# Minibinder interface with a Sphingomonas GAF domain-containing protein

The target was a GAF domain-containing protein from Sphingomonas.

Target sequence: MARSLLHFLRPAPADPLKPLREDLALGRSVASVVEALRTHARTLTAADGITLIERRGDEVHYLTEDAISPLWTGQSFPLRMCVSGMAMVARAPIVIPDVSEDKRVPLNLYLATFIRSMVMVPIGHGEPLIAMGVYWREPAPIAAATISTLTRVAELAADALDRIGDPPPSRQAA

Starting binder sequence: MKSLIEELEEELEEAFKKHEEALKYIIKQLKEKREKGDDDIEEVEILLYQAIQVIKHFQKRLKHILKNFLKKYKEEKKQ

Structure prediction before any mutation:
């Protein structure tokens, strides 16, 4: 009986999302949300790279990245000609197990990169203005657990963006 | 085991090869569109815009390769 009670007291599994949640809770700007994602998201998905992308009118702009080799930070692309724009307009993730076989991919831009599979995740409730690209160097089906993790990451970031757009009373004001 | 200079050479050769292949593929598409009469100005502008983006990415890739080599070379000299 006592040994069964100790079973109930086992430590909970580590929460891999906790560091991301903590950084998001401290953030006061879209830039802070983007940096929190850049800092944590690649490790959470075992990805070879991530990009953070902002919609700017009829274009997208690649804000920052964490990747095994450079991607597109500082470049802009027409909204209608990129996977990030498609994900934000559709308000749904786009899952691409093989970039060479998917007509949605602007393959001319991908051929010289390491990217062979990806998920593009829109971020923001309502009309998403941020997307996160998540990339791997091998073509492969994207695991359900990976999609589940990315869905939760996107929800946390979207909640943080909502707080910034409708900020709570500041502690100093209290 | 490859030396740092051999690694640099291989990374540069790979970057050149991949970016050349991407630009050649764009040219192939332009040729195919012209042969089919599908080469209106908007389509040509899209392909050339993509070629410019490939070139910008190439510059970033080359800078990264060279900066990474210098970092590793300095570390090797410390040992």
């Amino acid at each position: 009986m006592a040994r069964s009670l100790l079973h109930f007291l086992r430590p909970a599994p580590a929460d891999p999302l906790k560091p991301l949640r903590e950084d998001l809770a401290l953030g006061r700007s879209v830039a802070s949300v983007v940096e929190a994602l850049r800092t944590h998201a690649r490790t959470l998905t075992a990805a070879d790279g991530i990009t953070l992308i902002e919609r700017r009118g009829d274009e997208v702009h690649y804000l920052t990245e964490d990747a095994i080799s450079p991607l597109w930070t500082g470049q802009s692309f027409p909204l209608r000609m990129c996977v990030s724009g498609m994900a934000m307009v559709a308000r749904a993730p786009i899952v691409i197990p093989d970039v060479s076989e998917d007509k949605r991919v602007p393959l001319n831009l991908y051929l010289a990169t390491f990217i062979r599979s990806m998920v593009m995740v829109p971020i923001g409730h309502g009309e998403p203005l941020i997307a996160m690209g998540v990339y791997w160097r091998e073509p492969a089906p994207i695991a359900a657990a990976t999609i589940s993790t990315l869905t939760r990451v996107a929800e946390l970031a979207a909640d943080a963006l909502d707080r910034i757009g409708d900020p709570p009373p500041s502690r100093q004001a209290a | 085991m490859k030396s740092l200079i051999e690694e640099l050479e291989e990374e540069l050769e790979e970057a050149f090869k991949k970016h050349e292949e991407a630009l050649k593929y764009i040219i192939k598409q332009l040729k195919e569109k012209r042969e089919k009469g599908d080469d209106d100005i908007e389509e040509v502008e899209i392909l050339l815009y993509q070629a410019i983006q490939v070139i910008k990415h190439f510059q970033k890739r080359l800078k990264h390769i060279l900066k990474n080599f210098l970092k590793k070379y300095k570390e090797e000299k410390k040992q």

Every structure and outcome here reflects how a prediction model saw the interface, and none was measured in a lab.

## The target's Asn108 loop and its surroundings

The first mutant, p.Lys18Arg + p.Tyr25Ile + p.Gln50Asn, was level with the starting design by the score. Binder Arg18 added a hydrogen bond to the target's Thr113 backbone, while the smaller Ile25 lost target Leu111, and Asn50 kept the hydrogen bond to target Asn108. The starting design remained the current lead.

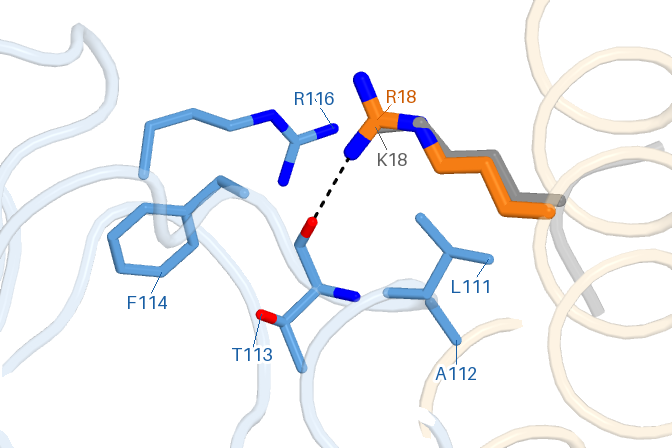
p.Lys18Arg near target Ala112, Thr113 and Arg116, with the old side chain gray, the new one orange and target residues blue. In every panel, a dashed line is a polar contact in that particular model; the text goes by what most predictions agree on, which may be fewer bonds.

The predicted effect of p.Tyr49Ile + p.Gln50Phe + p.His57Tyr was negative. The binder's new Phe50 and Tyr57 touched more of the target, but hydrogen bonds to the target's Ser76 backbone, Asn108 and Gln75 disappeared. Extra packing may not have repaid those losses, though no single mutation could be blamed.

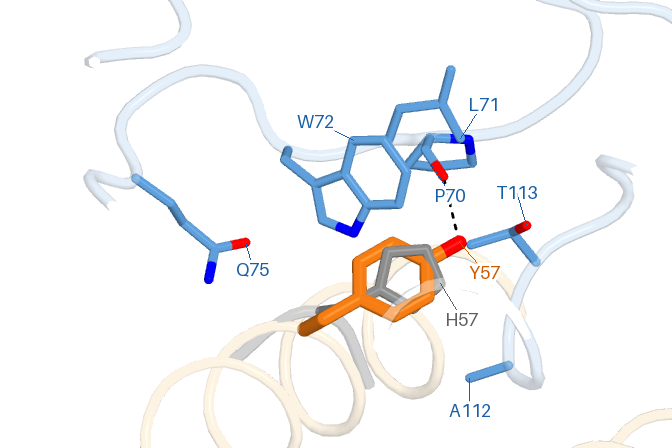
p.His57Tyr among target Pro70, Leu71, Trp72, Ala112 and Thr113.

The mutation p.Ile26Val had a neutral predicted effect and was not kept. Although a carbon shorter, valine still rested against target Asn108.

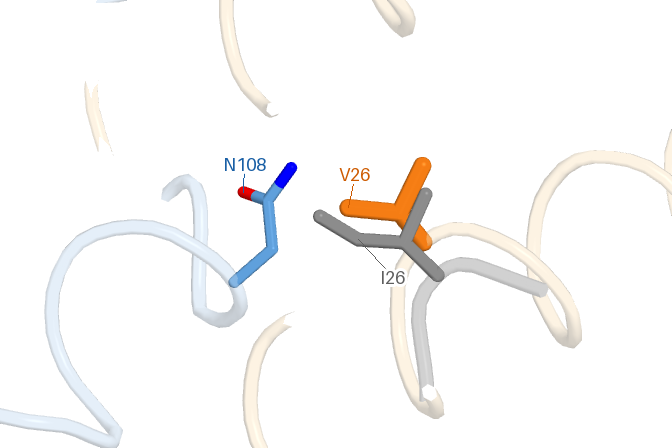
p.Ile26Val beside target Asn108.

## The target's Pro70 loop and flanking strands

The p.Lys60Arg mutant was superior by the score and became the current lead. On binder helix 2, lysine had hydrogen-bonded to target Gln75 and the backbone of Leu71 and Thr73. Arginine kept the Leu71 bond, lay against target Pro70 and Thr73, and formed a salt bridge with target Glu65. Its longer reach and flat, charged end probably suited a loop with an acidic residue beside it.

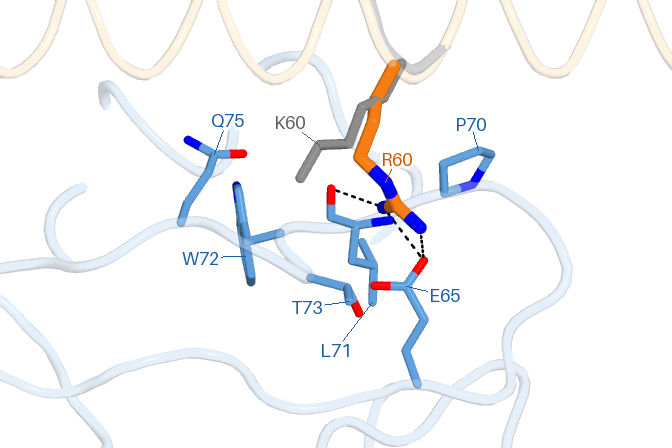
p.Lys60Arg with target Glu65, Pro70, Leu71, Thr73 and Gln75.

For p.His57Ile, the predicted effect was strongly negative. Isoleucine touched target Pro70, Leu71 and Trp72 but could not replace histidine's hydrogen bond to the Pro70 backbone. Covering that carbonyl without offering a donor was a plausible cost. Binder Arg60 also lost contact with target Thr73.

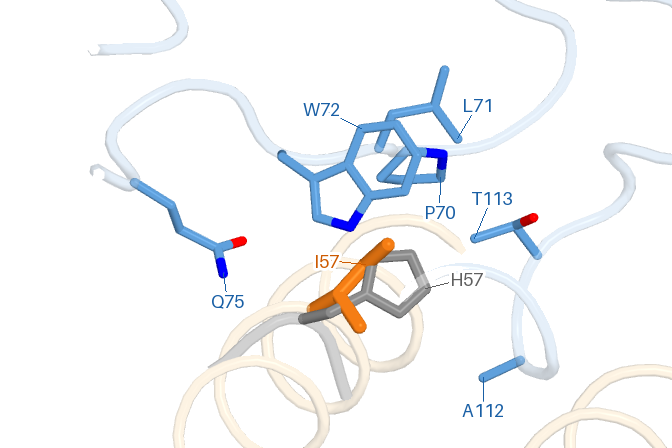
p.His57Ile beside target Pro70, Leu71 and Trp72.

The combination p.Tyr25Val + p.Tyr49Gly + p.Gln53Glu scored about the same as the current lead and was set aside. Binder Val25 still met target Leu111, and Glu53 preserved hydrogen bonding to target Gln75. Gly49 gave up the tyrosine's contacts with target Ser76 and Pro78, and the contacts did not explain why that was tolerated.

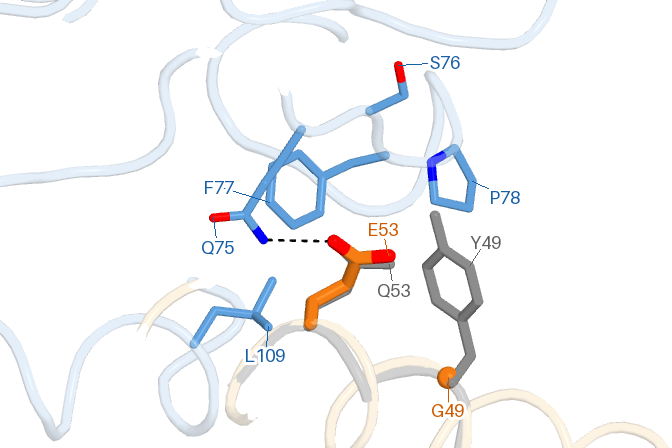
p.Gln53Glu + p.Tyr49Gly along target Gln75, Ser76, Phe77 and Pro78.

With p.His57Gln, the predicted effect was neutral, so histidine stayed. Glutamine reproduced both the hydrogen bond to the target's Pro70 backbone and the packing against Leu71 and Trp72. Set beside the isoleucine result, this suggested that a donor mattered more here than a ring.

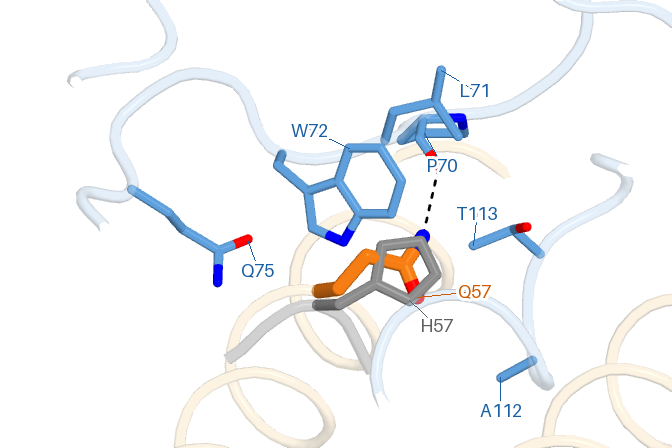
p.His57Gln beside target Pro70, Leu71 and Trp72.

## The target surface from Leu107 to Arg116

On its own, p.Lys18Arg left the score essentially unchanged and was not adopted. This helix 1 position still touched target Ala112 and again gained a bond to the Thr113 backbone. Its positive charge also lay near target Arg116, which may have cancelled any benefit.

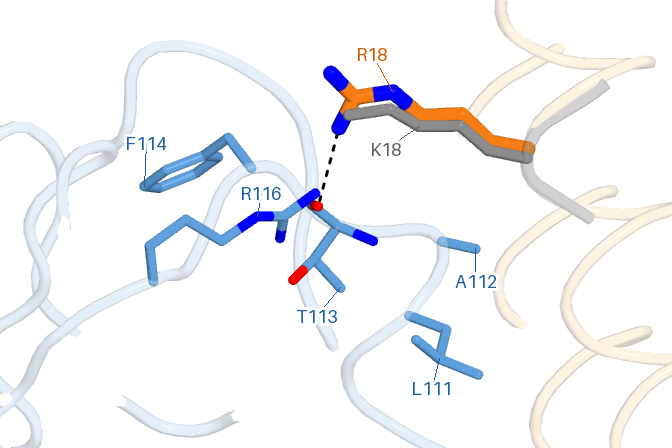
p.Lys18Arg near target Ala112, Thr113 and Arg116.

The p.Val54Gln mutant was inferior by the score. Valine on helix 2 had only grazed target Asn108, whereas glutamine pressed against it and bonded to its backbone. However, binder Gln29 lost its own bond to Asn108, and binder His19 and Gln53 lost target Ala112 and Leu109, respectively. The longer side chain may have crowded an already occupied patch.

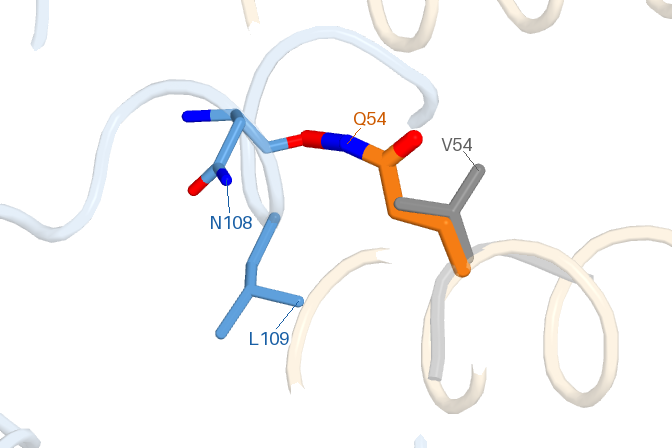
p.Val54Gln next to target Asn108 and Leu109.

The predicted effect of p.Tyr25Arg + p.Gln53Met + p.Arg61Met was positive, and all three joined Arg60 in the current lead. Binder Arg25 kept the contact with target Leu111, added Leu107 and hydrogen-bonded to Asn108, as a long chain with a polar tip can. Binder Met53 retained target Phe77 but gave up Gln75 and Leu109. Binder Met61 settled against target Ser69 and Pro70, which arginine had only skimmed, while binder His57 lost target Trp72. Closer fit to both target loops may explain the gain, but none of these mutations was tested alone.

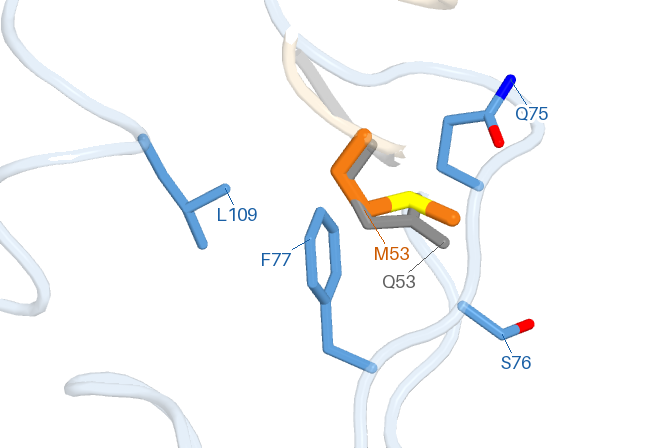
p.Gln53Met with target Gln75, Ser76, Phe77 and Leu109.

## The target strand around Phe77

The mutant p.Met53Gln + p.Met61Tyr + p.His64Trp was on a par with the current lead by the score and was not carried forward. Binder Gln53 recovered its hydrogen bonding to target Gln75, while Tyr61 and Trp64 both lay against the target's Ser69 and Pro70. In this combination at least, methionine appeared dispensable at binder positions 53 and 61.

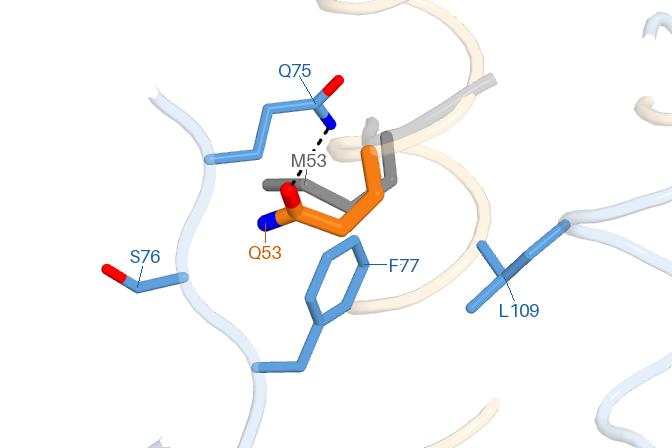
p.Met53Gln with target Gln75, Ser76, Phe77 and Leu109.

Next, p.Gln29Leu + p.Tyr49Ser + p.Lys56Asp proved inferior by the score. Binder Leu29 could not hydrogen-bond to target Asn108, and Ser49 kept target Phe77 but lost Ser76, Pro78 and Met81. Binder Asp56 gained a bond to target Gln75. Since an earlier mutant had tolerated losing Tyr49, the missing Asn108 bond or the charge reversal at position 56 may have contributed, but the effects could not be separated.

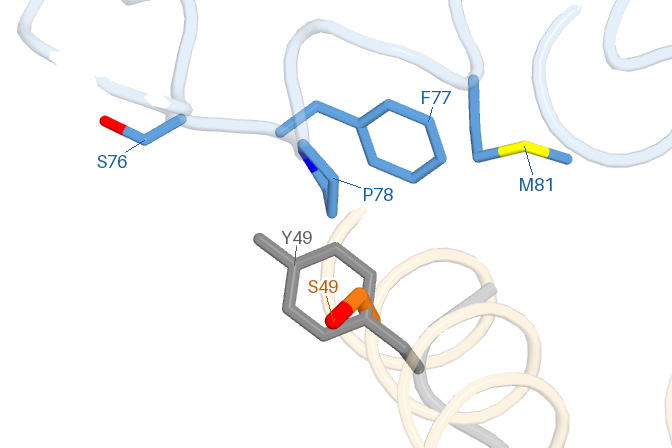
p.Tyr49Ser facing target Ser76, Phe77, Pro78 and Met81.

## The edges of the interface

The mutation p.Ala22Val had a neutral predicted effect, and alanine was retained. On helix 1, valine reached target Asn108 as well as Leu111, while binder Arg25 lost target Leu107. There seemed to be room for a little more bulk, but no reward for it.

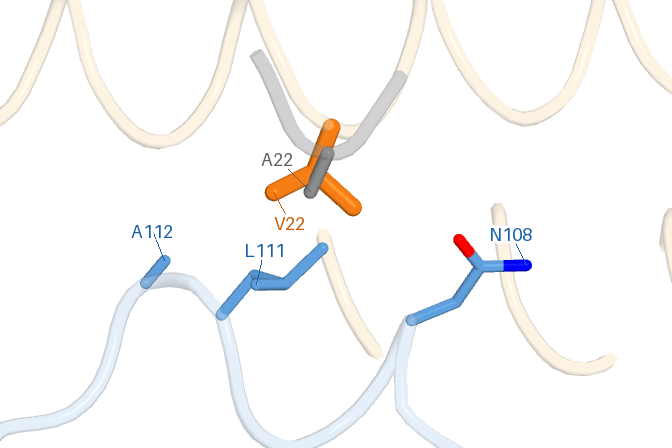
p.Ala22Val near target Asn108, Leu111 and Ala112.

Tested alone, p.His64Trp made no appreciable difference to the score and was dropped. Histidine already touched target Pro70, and the larger ring merely extended that contact to Ser69.

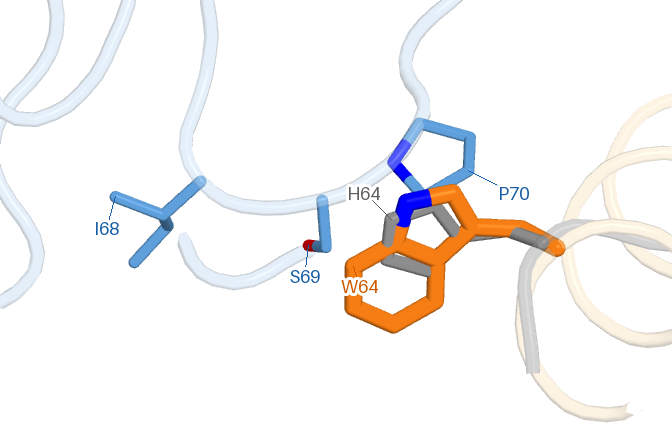
p.His64Trp beside target Ile68, Ser69 and Pro70.

For p.Glu43Val, the predicted effect was also neutral, leaving the current lead in place. Neither side chain at this helix 2 position made a lasting contact with the target.

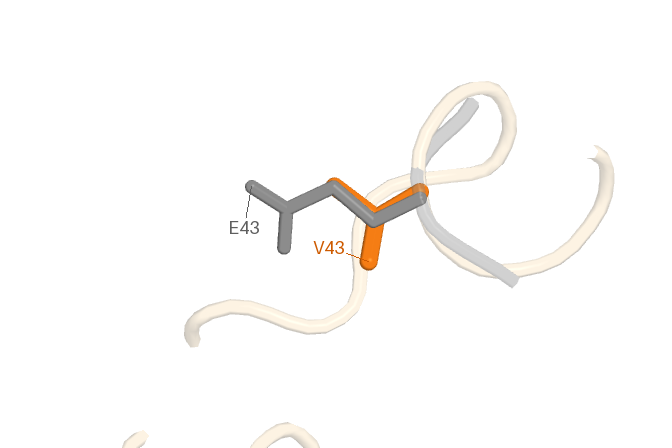
p.Glu43Val, with no target residue close enough to be drawn.

The p.Tyr49Phe mutant roughly matched the current lead by the score and did not replace it. Removing the hydroxyl ended the bond to the target's Ser76 backbone, but the ring stayed against Phe77, Pro78 and Met81. That hydrogen bond therefore seemed to contribute little.

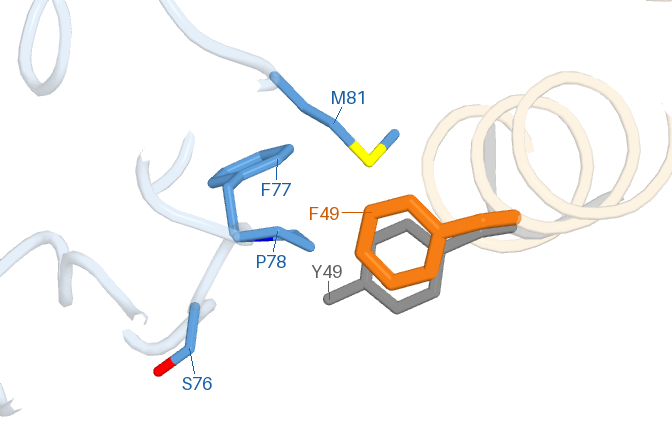
p.Tyr49Phe facing target Ser76, Phe77, Pro78 and Met81.

The combination p.Ile26Ser + p.Tyr49Trp + p.His57Ile was far inferior by the score. Binder Ser26 gained a bond to target Asn108, but Trp49 lost the tyrosine's packing and only brushed target Ser76. Binder Ile57 again lacked the bond to target Pro70. Its large penalty when tested alone made it a likely contributor, although the other mutations may have added to the loss.

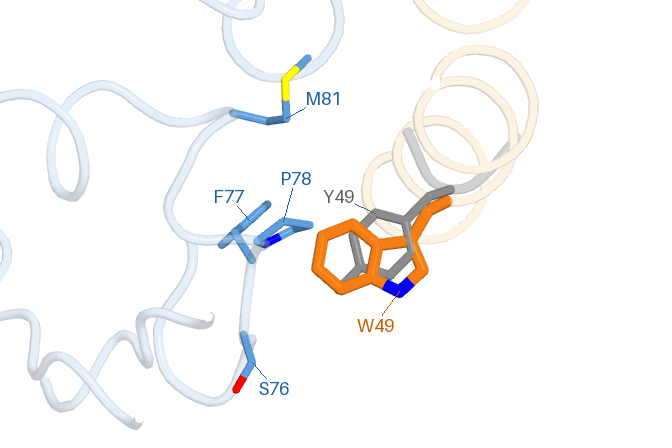
p.Tyr49Trp with target Ser76, Phe77, Pro78 and Met81.

## The whole interface

The best design carried p.Tyr25Arg + p.Gln53Met + p.Lys60Arg + p.Arg61Met. It was far superior to the start by the score, and its interface was predicted with confidence.

Final binder sequence: MKSLIEELEEELEEAFKKHEEALKRIIKQLKEKREKGDDDIEEVEILLYQAIMVIKHFQRMLKHILKNFLKKYKEEKKQ

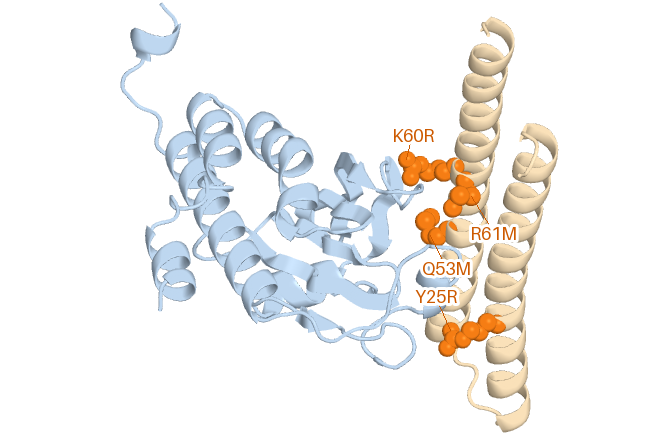
The final complex, with the target pale blue, the binder pale orange and side chains that differ from the start as orange spheres.

The predictions most clearly favored two features on binder helix 2. One was arginine at position 60, reaching target Glu65. The other was a donor at position 57, histidine or glutamine, for the target's Pro70 backbone. They also favored binder Arg25, Met53 and Met61 as a set, covering the target's Asn108 loop, Phe77 and Pro70 loop, respectively. Every lead kept glutamine at binder positions 29 and 50, beside target Asn108, and an aromatic ring at 49, where phenylalanine served as well as tyrosine.

The predictions disfavored isoleucine at binder position 57, glutamine in place of Val54 and, less certainly, combinations that removed polar side chains from 29 or 50. Larger residues at 18, 22 and 64 added contacts without a predicted gain, so more contact alone was a poor guide for this target.